# Editing a minibinder against the bacterial ribonuclease VapC

Target, bacterial ribonuclease VapC: MLVVDASCLFEVVADTPRASQIAARLAADIDQAAPHVIDAEVFGVIRAQHLRGQLDATAAAQAVADLKDWPGERFGHRRLLERAWQLRDSVRGWDALYVALAESFDATLLTLDARLARAHGPTCRIDVLD

Starting minibinder: RRRSRRERRRAWKRWFIRLAKKQFGLPDDDDDDDDDDLDAKLEELLQYADSGDASEKNAAWKAALLRLLAR

Predicted complex (target, then binder):
């Protein structure tokens, strides 16, 4: 099982230069999940990239559709909050929700953030795509 | 209630085929949901990736398609 973070999913749906590498990693384990907040995070990045002129209107609309249809299972945050709070000193912001979800399923967290992979506190496997 | 393993696999294959068609500039056809139809589409995309140039992008898509078909 993979818990997929927003950085990974954005690259795939926006067809960035890393999209093919990340898609290949996702194909290795199709049982995928994320906290519901992934939808808001990725949507926000798509919108910001479009407004900066780095993603045209057609590509941005397609990215939103692909985000909507990503079959990864979404999970609520409330059951994750206690563990995310315990991680507050070593794992920033919403990343702690992804870690807490991965720990709850004994899943691998997939990320582009090497700092998250080096963080002390998480007990799940963290795979970094560089 | 969590979807069944079969439903998750079918949904993922359909989503991946759509992404691969977007990458290769092929038309998106969502009408075929049968597992055999999805695997036939994955095989067609693999043949398409094999017939293309040896670019790093095509090599990564070929590797992903091979992993899906090896199951």
């Amino acid at each position: 099982m993979l818990v997929v973070d927003a950085s990974c999913l954005f690259e795939v749906v926006a067809d960035t230069p890393r999209a093919s590498q990340i898609a290949a990693r996702l194909a290795a384990d199709i049982d995928q999940a994320a906290p519901h907040v992934i939808d808001a995070e990725v949507f926000g990045v798509i919108r910001a990239q479009h407004l900066r002129g780095q993603l045209d209107a057609t590509a941005a609309a397609q990215a939103v559709a692909d985000l909507k249809d990503w079959p990864g299972e979404r999970f609520g945050h409330r059951r994750l909050l206690e563990r995310a709070w315990q991680l507050r000193d070593s794992v920033r912001g919403w990343d702690a929700l992804y870690v807490a979800l991965a720990e709850s399923f004994d899943a691998t967290l997939l990320t582009l953030d090497a700092r998250l992979a080096r963080a002390h506190g998480p007990t799940c496997r963290i795979d970094v795509l560089d | 209630r969590r979807r069944s393993r079969r439903e998750r696999r079918r949904a993922w294959k359909r989503w991946f085929i759509r992404l691969a068609k977007k990458q290769f500039g092929l038309p998106d056809d969502d009408d075929d949901d049968d597992d055999d139809d999805l695997d036939a589409k994955l095989e067609e995309l693999l043949q398409y990736a094999d017939s293309g140039d040896a670019s790093e992008k095509n090599a990564a898509w070929k590797a992903a398609l091979l992993r899906l078909l090896a199951r």

All structures and binding changes described here are computed, and confirming them would take experiments.

## 1. R3M

R3M leaves predicted binding about the same, so the starting design remains the current lead. The arginine, in the binder's N-terminal loop, only grazes target P71, and methionine finds no lasting partner, so there is little to lose.

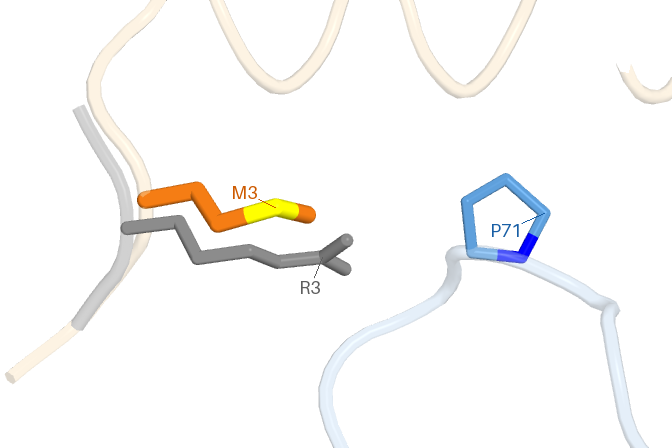
R3M near target P71, with the old side chain in gray, the new one in orange and the target residue in blue. The close-ups each come from a single predicted structure, whose polar contacts are dashed; only those that persist from model to model count as bonds in the text.

## 2. R9F

With R9F, predicted binding is essentially unchanged, and the edit is dropped. Arginine and phenylalanine both rest against target I30 from the binder's first helix. An aromatic ring apparently offers that isoleucine no more than arginine's aliphatic stem does.

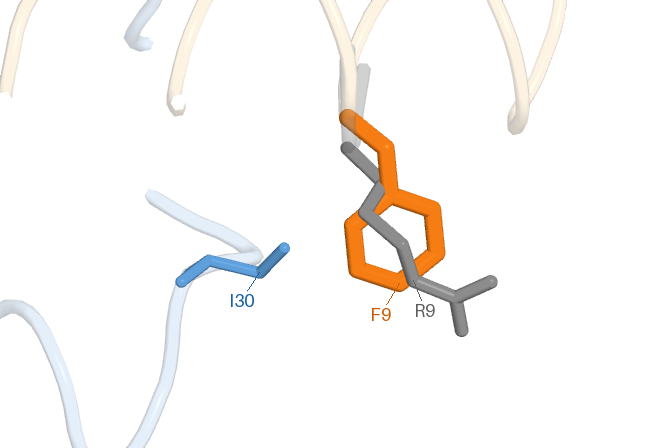
R9F beside target I30.

## 3. Q23N and A60F

The mutant carrying Q23N and A60F is predicted to bind about as tightly as the current lead and is set aside. In the first helix, asparagine skims target D15 just as glutamine does. In the third, phenylalanine keeps alanine's contact with target S20 and extends to Q21 and A24, but covering more surface brings the pair no evident benefit.

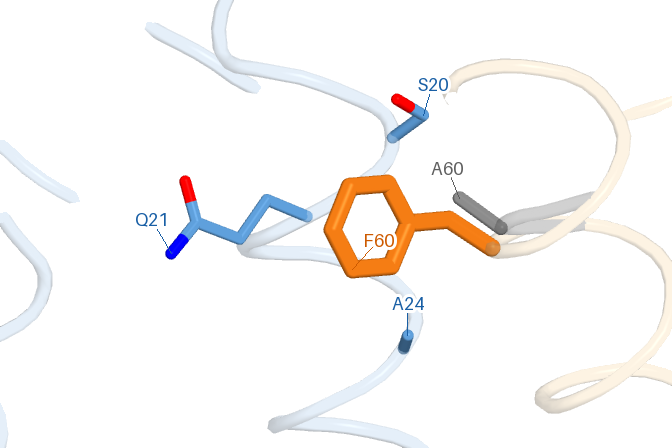
A60F with target S20, Q21 and A24.

## 4. R3F and L19K

Together, R3F and L19K weaken predicted binding, and neither is kept. F3 loses the faint touch on target P71. In the first helix, L19 lies against target D66, whereas lysine forms salt bridges to D15 and D66 and a hydrogen bond to the V12 backbone.

That looks attractive, but binder W15 loses target L9, binder F16 loses target A23, and binder R18 stops nestling against target D69. The new charge pairs may not repay the lost packing, although the two edits are not separated here.

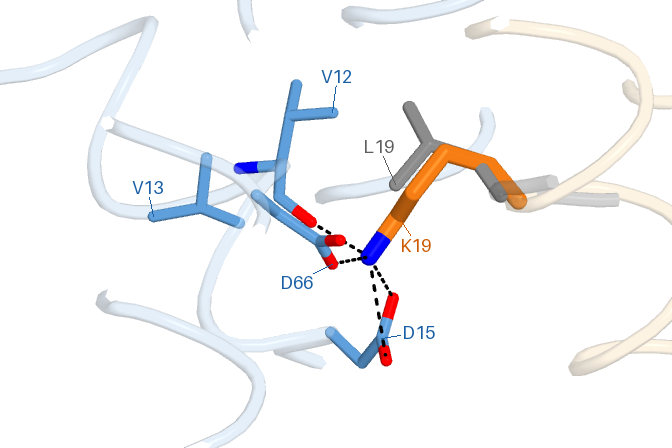
L19K among target V12, V13, D15 and D66.

## 5. W15Y and L19E

The W15Y and L19E mutant is predicted to bind far more weakly and is discarded. In the current lead, W15 projects from the first helix into target L9, V12, L26, D69, W70 and P71, and hydrogen-bonds to the D66 backbone.

The mutant cannot be placed reliably on the target, so its contacts are unknown. Tyrosine could fit that largely hydrophobic patch poorly, and binder E19 could be repelled by target D66.

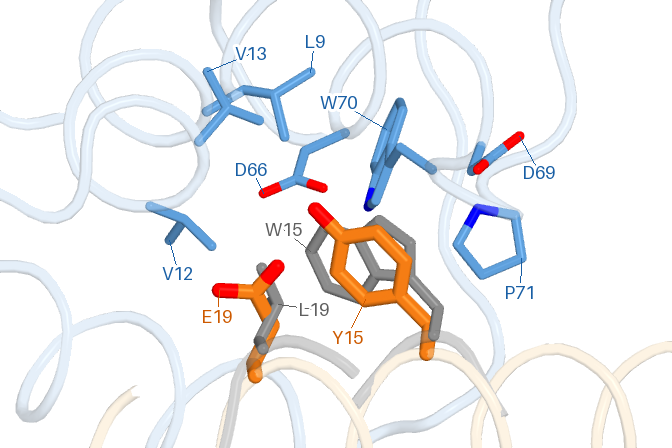
W15Y and L19E with target L9, V12, V13, D66, D69, W70 and P71.

## 6. Q23H and R71L

Q23H with R71L gives stronger predicted binding, and this mutant becomes the current lead. Histidine turns a marginal contact with target D15 into a hydrogen bond. At the binder's C-terminus, leucine trades arginine's hydrogen bond to the target A28 backbone for hydrophobic contact with I30.

Elsewhere, binder A11 meets target P71, and binder W12 gains target W70 and a hydrogen bond to the I30 backbone, while binder R2 loses its salt bridges to target D31 and E73. Better packing and hydrogen bonding plausibly outweigh those ion pairs, but neither edit can be credited alone.

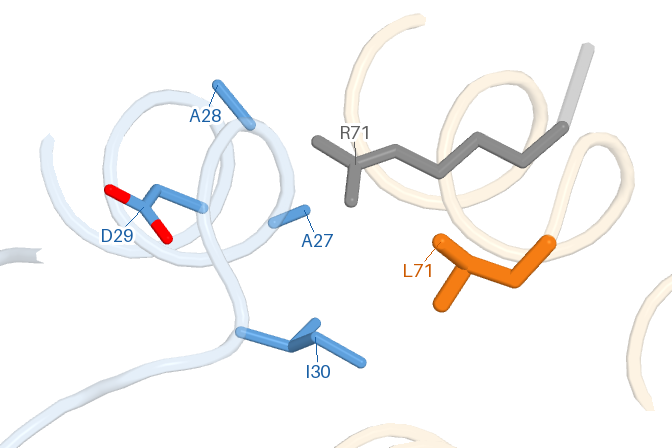
R71L near target A27, A28, D29 and I30.

## 7. L19H and L68E

Predicted binding is much weaker with L19H and L68E, so both are dropped. Histidine keeps leucine's partners, target V12 and D66. In the third helix, L68 brushes target A27, and glutamate brushes both A27 and I30, putting a charge beside nonpolar surface.

Binder W12 also loses target W70, P71 and its hydrogen bond to I30, although binder R2 regains its salt bridges. Either polar replacement might be unsettling the hydrophobic fit.

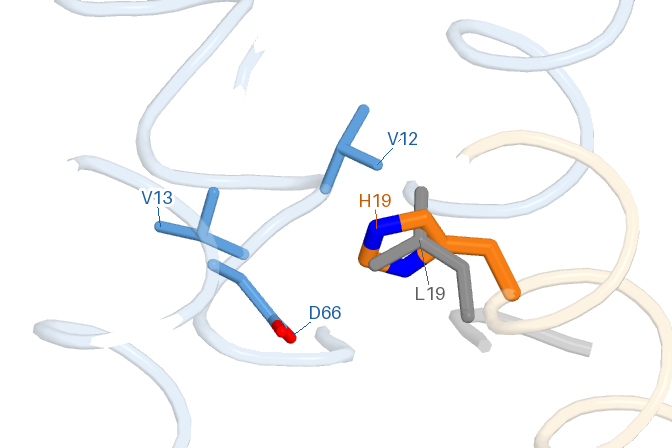
L19H with target V12, V13 and D66.

## 8. R3K and W15F

Combining R3K and W15F makes little difference to predicted binding, and the current lead stands. K3 has no persistent contact. F15 lies against target D66, W70 and P71, but lacks tryptophan's reach to L9, V12, L26 and D69 and its backbone hydrogen bond. A smaller nonpolar ring seems tolerable, though the contacts do not explain why these losses cost so little.

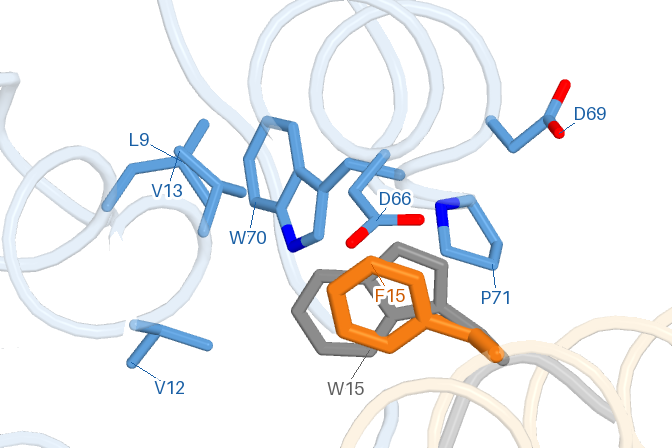
W15F among target L9, V12, V13, D66, D69, W70 and P71.

## 9. K22R

The K22R mutant is predicted to bind more weakly, so lysine stays. From the first helix, both side chains touch target Q62 and form a salt bridge to D66, but only lysine hydrogen-bonds to the V13 backbone. Nearby, binder W15 and F16 lose target L26, while binder W12 exchanges target W70 for L26. In this background, the compact ammonium group may fit better than a broad guanidinium.

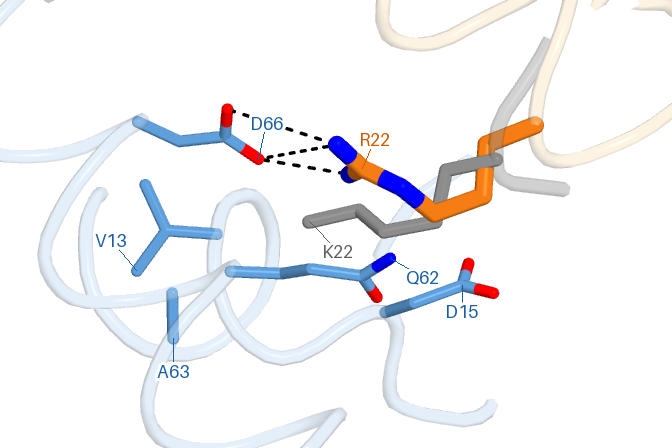
K22R with target V13, D15, Q62, A63 and D66.

## 10. R8I

R8I strengthens predicted binding and joins the current lead. This first-helix arginine pairs with target D31 in the starting design, but by now it only grazes I30. Isoleucine makes no stable contact, so the interface does not explain the gain. Relief of charge repulsion in this arginine-rich stretch of the binder is one possibility.

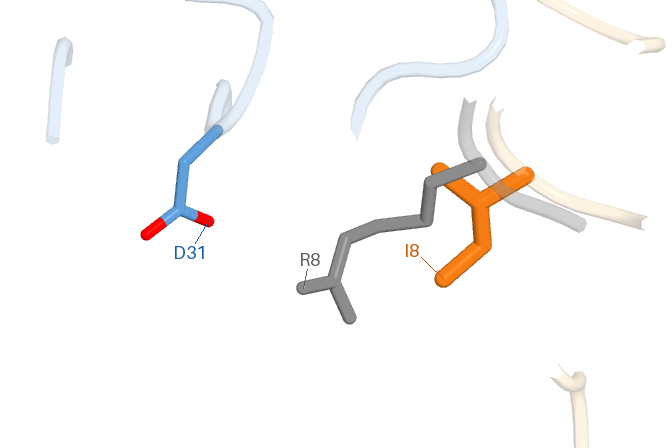
R8I near target D31.

## 11. A11L

Predicted binding holds about level with A11L, which is not carried forward. Both side chains lean on target P71 from the first helix, and leucine finds no further partner. Alanine's methyl group appears sufficient.

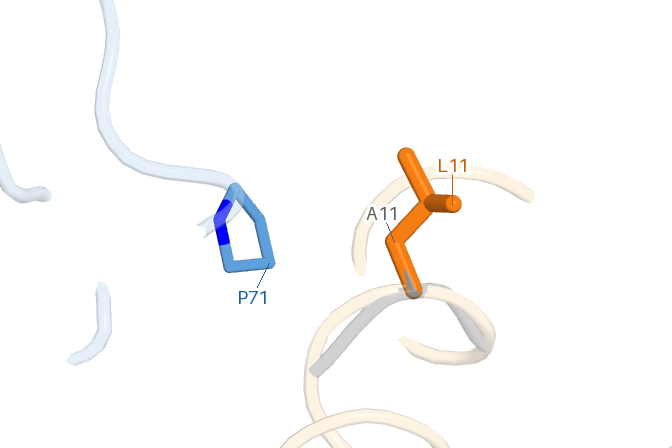
A11L beside target P71.

## 12. W61M

With W61M, predicted binding is weaker, and tryptophan is retained. Its ring spans target S20 and A23 from the third helix, whereas methionine hardly reaches S20. Binder L19, K22 and K57 also lose packing against target D66, Q62 and S20, respectively. A broad, rigid ring probably covers these small helical residues better than a flexible chain can.

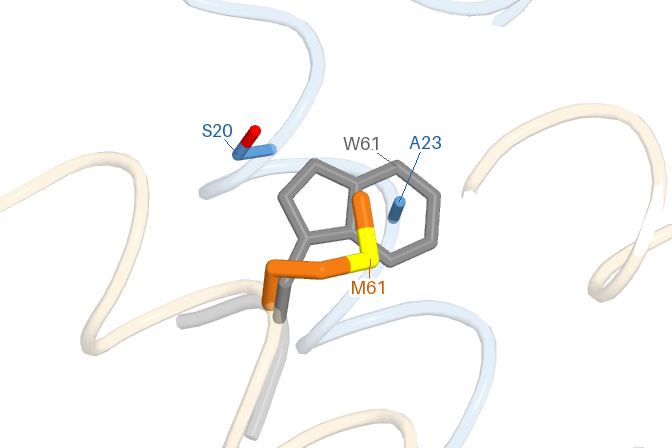
W61M with target S20 and A23.

## 13. K22R and K57I

Pairing K22R with K57I makes predicted binding far weaker, and the current lead is unchanged. R22 keeps the salt bridge to target D66, but loses the V13 hydrogen bond and contact with D15. In the third helix, K57 lies along target P17 and S20, which the shorter, branched isoleucine only skims. Binder L19 also loses target V12. Loosening both helices at once may account for the size of the drop.

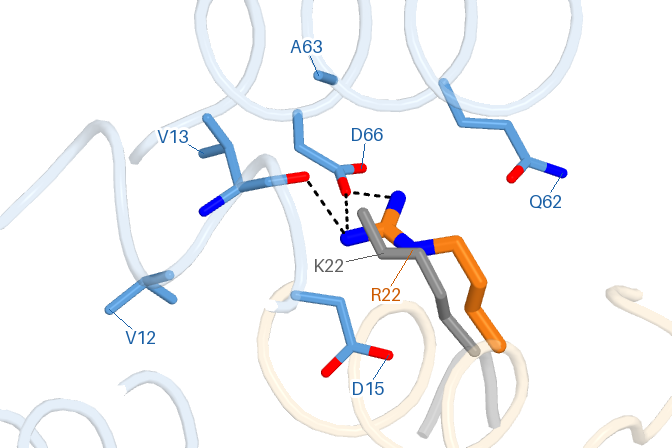
K22R among target V12, V13, D15, Q62, A63 and D66.

## 14. L66R

L66R has no clear effect on predicted binding and is left behind. Neither side chain engages the target steadily from this third-helix position. Binder K22 loses its contact with target D15, apparently at little cost.

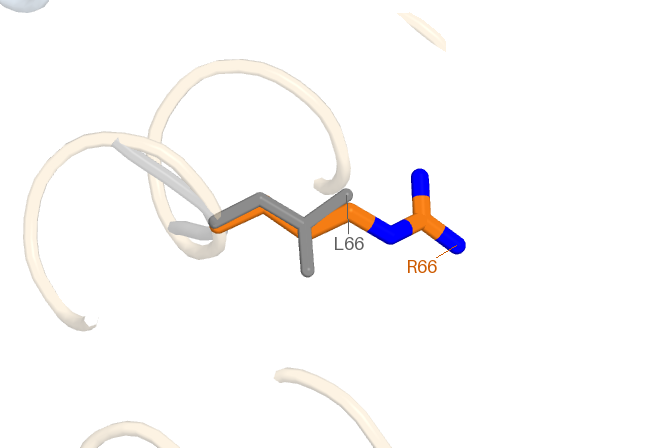
L66R, with no target residue close enough to be drawn.

## 15. R3P and R67K

The R3P and R67K mutant is predicted to bind much like the current lead and is not adopted. Proline gives up only the loop's slight contact with target P71. In the third helix, lysine rests on target A27 and A28 as arginine does, suggesting that either aliphatic stem serves against these alanines.

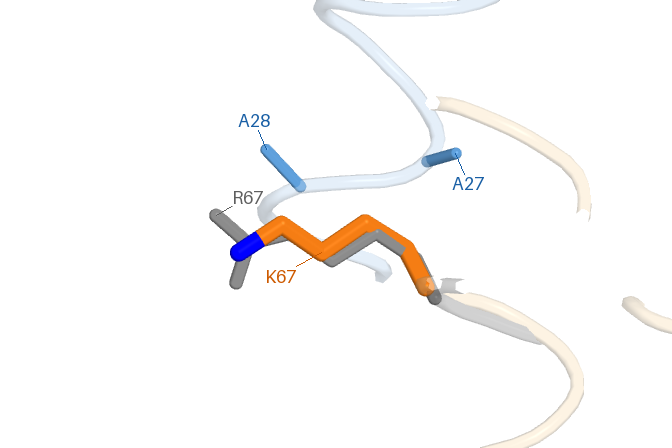
R67K beside target A27 and A28.

## 16. A60G and R67S

With A60G and R67S, the mutant is predicted to bind more tightly and takes over as the current lead. Both edits shrink side chains on the third helix. G60 only brushes target S20 and A24, where alanine sits against S20, and S67 keeps target A27 but releases A28.

The gains lie elsewhere: binder W12, H23 and A64 settle against target G72, D15 and A23, respectively, although binder W15, K22 and K57 each shed some packing. Smaller side chains may let the helices seat differently, but the share due to each edit is unknown.

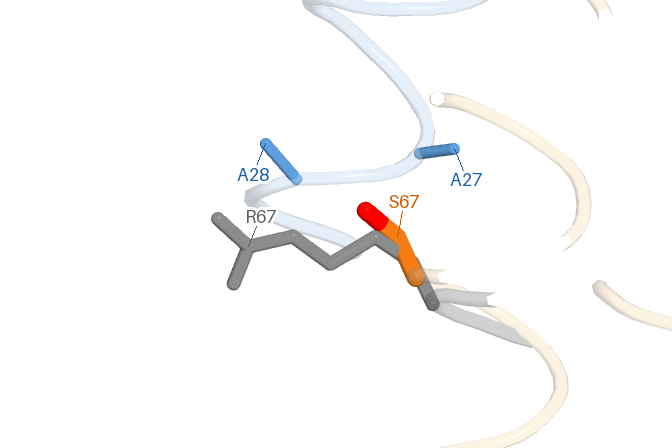
R67S beside target A27 and A28.

## 17. W12M and K22R

W12M plus K22R leaves predicted binding roughly where it is, and neither is kept. In the first helix, methionine retains target I30, Q32 and P71, but loses W70, G72 and the hydrogen bond to the I30 backbone. R22 again misses target V13, though this time it hydrogen-bonds to Q62.

Binder R3 gains a hydrogen bond to the target P71 backbone, and binder I8 and R9 reach target I30. These additions may offset the losses, so the cost of K22R seems to depend on its surroundings.

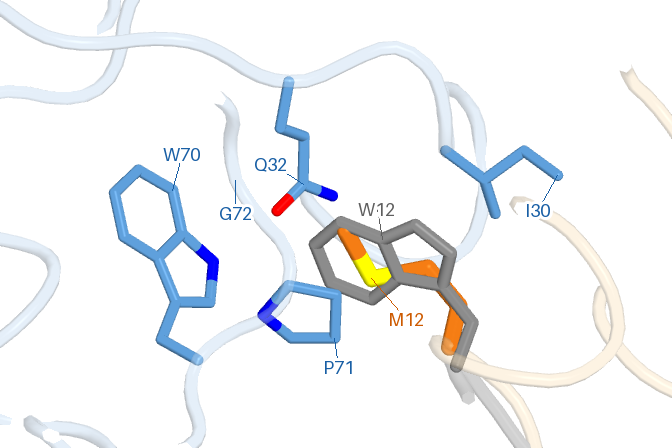
W12M with target I30, Q32, W70, P71 and G72.

## 18. F16Y and R18L

For F16Y with R18L, both in the first helix, predicted binding is weaker, and the current lead holds. Tyrosine adds hydrogen bonds to the backbone of target A23 and A27, but loses phenylalanine's contact with L26. R18 forms salt bridges to target D66 and D69 and a hydrogen bond to the A65 backbone, while leucine holds on to nothing. Losing that network is a plausible cause, though F16Y may contribute too.

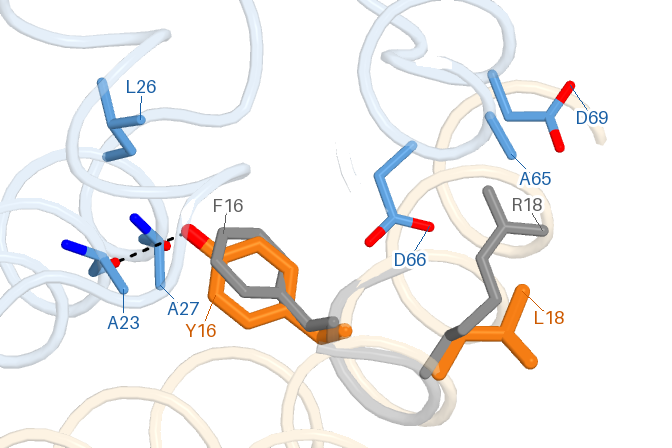
F16Y and R18L with target A23, L26, A27, A65, D66 and D69.

## The final design and what VapC wants

The best design is mutant 16, which carries R8I, Q23H, A60G, R67S and R71L and is predicted to bind far more tightly than the start, with a confidently modelled interface.

Final sequence: RRRSRREIRRAWKRWFIRLAKKHFGLPDDDDDDDDDDLDAKLEELLQYADSGDASEKNAGWKAALLSLLAL

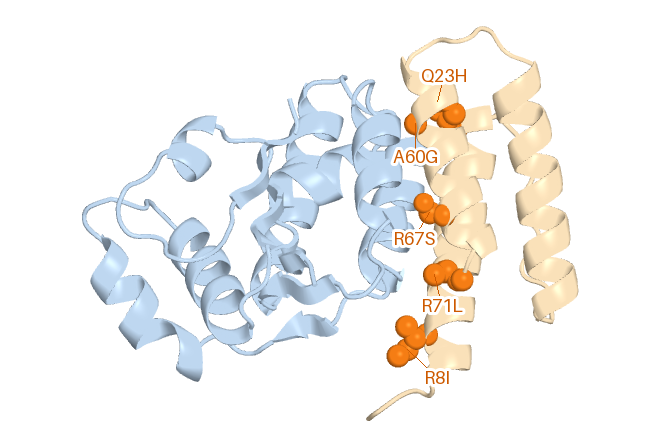
The final complex, with the target in pale blue, the binder in pale orange and the side chains that differ from the start as orange spheres.

The predictions favor a hydrophobic face on the binder's first helix: W12 against target I30, W70 and P71, W15 reaching target L9 and V12, F16 over target A23, L26 and A27, and L19 beside target V12. Methionine at 12 and phenylalanine at 15 are each tolerated in a double mutant. Along this face, the target's acidic residues call for positive charges and hydrogen-bond donors, with binder R18 and K22 at target D66, R18 also at target D69, and binder H23 at target D15.

On the third helix, the models prefer the broad W61 ring over target S20 and A23, with small residues at binder positions 60 and 67 taken together. Just beyond it, binder L71, favored jointly with H23, covers target I30.

The predictions argue against replacing W61 with methionine and, in most backgrounds tried, K22 with arginine. On the evidence of paired edits, they also discourage polar or charged residues at binder position 19, tyrosine at 15 or 16, leucine at 18, isoleucine at 57 and glutamate at 68. Extra bulk or another salt bridge is no guarantee of stronger predicted binding, especially when the surrounding hydrophobic packing suffers.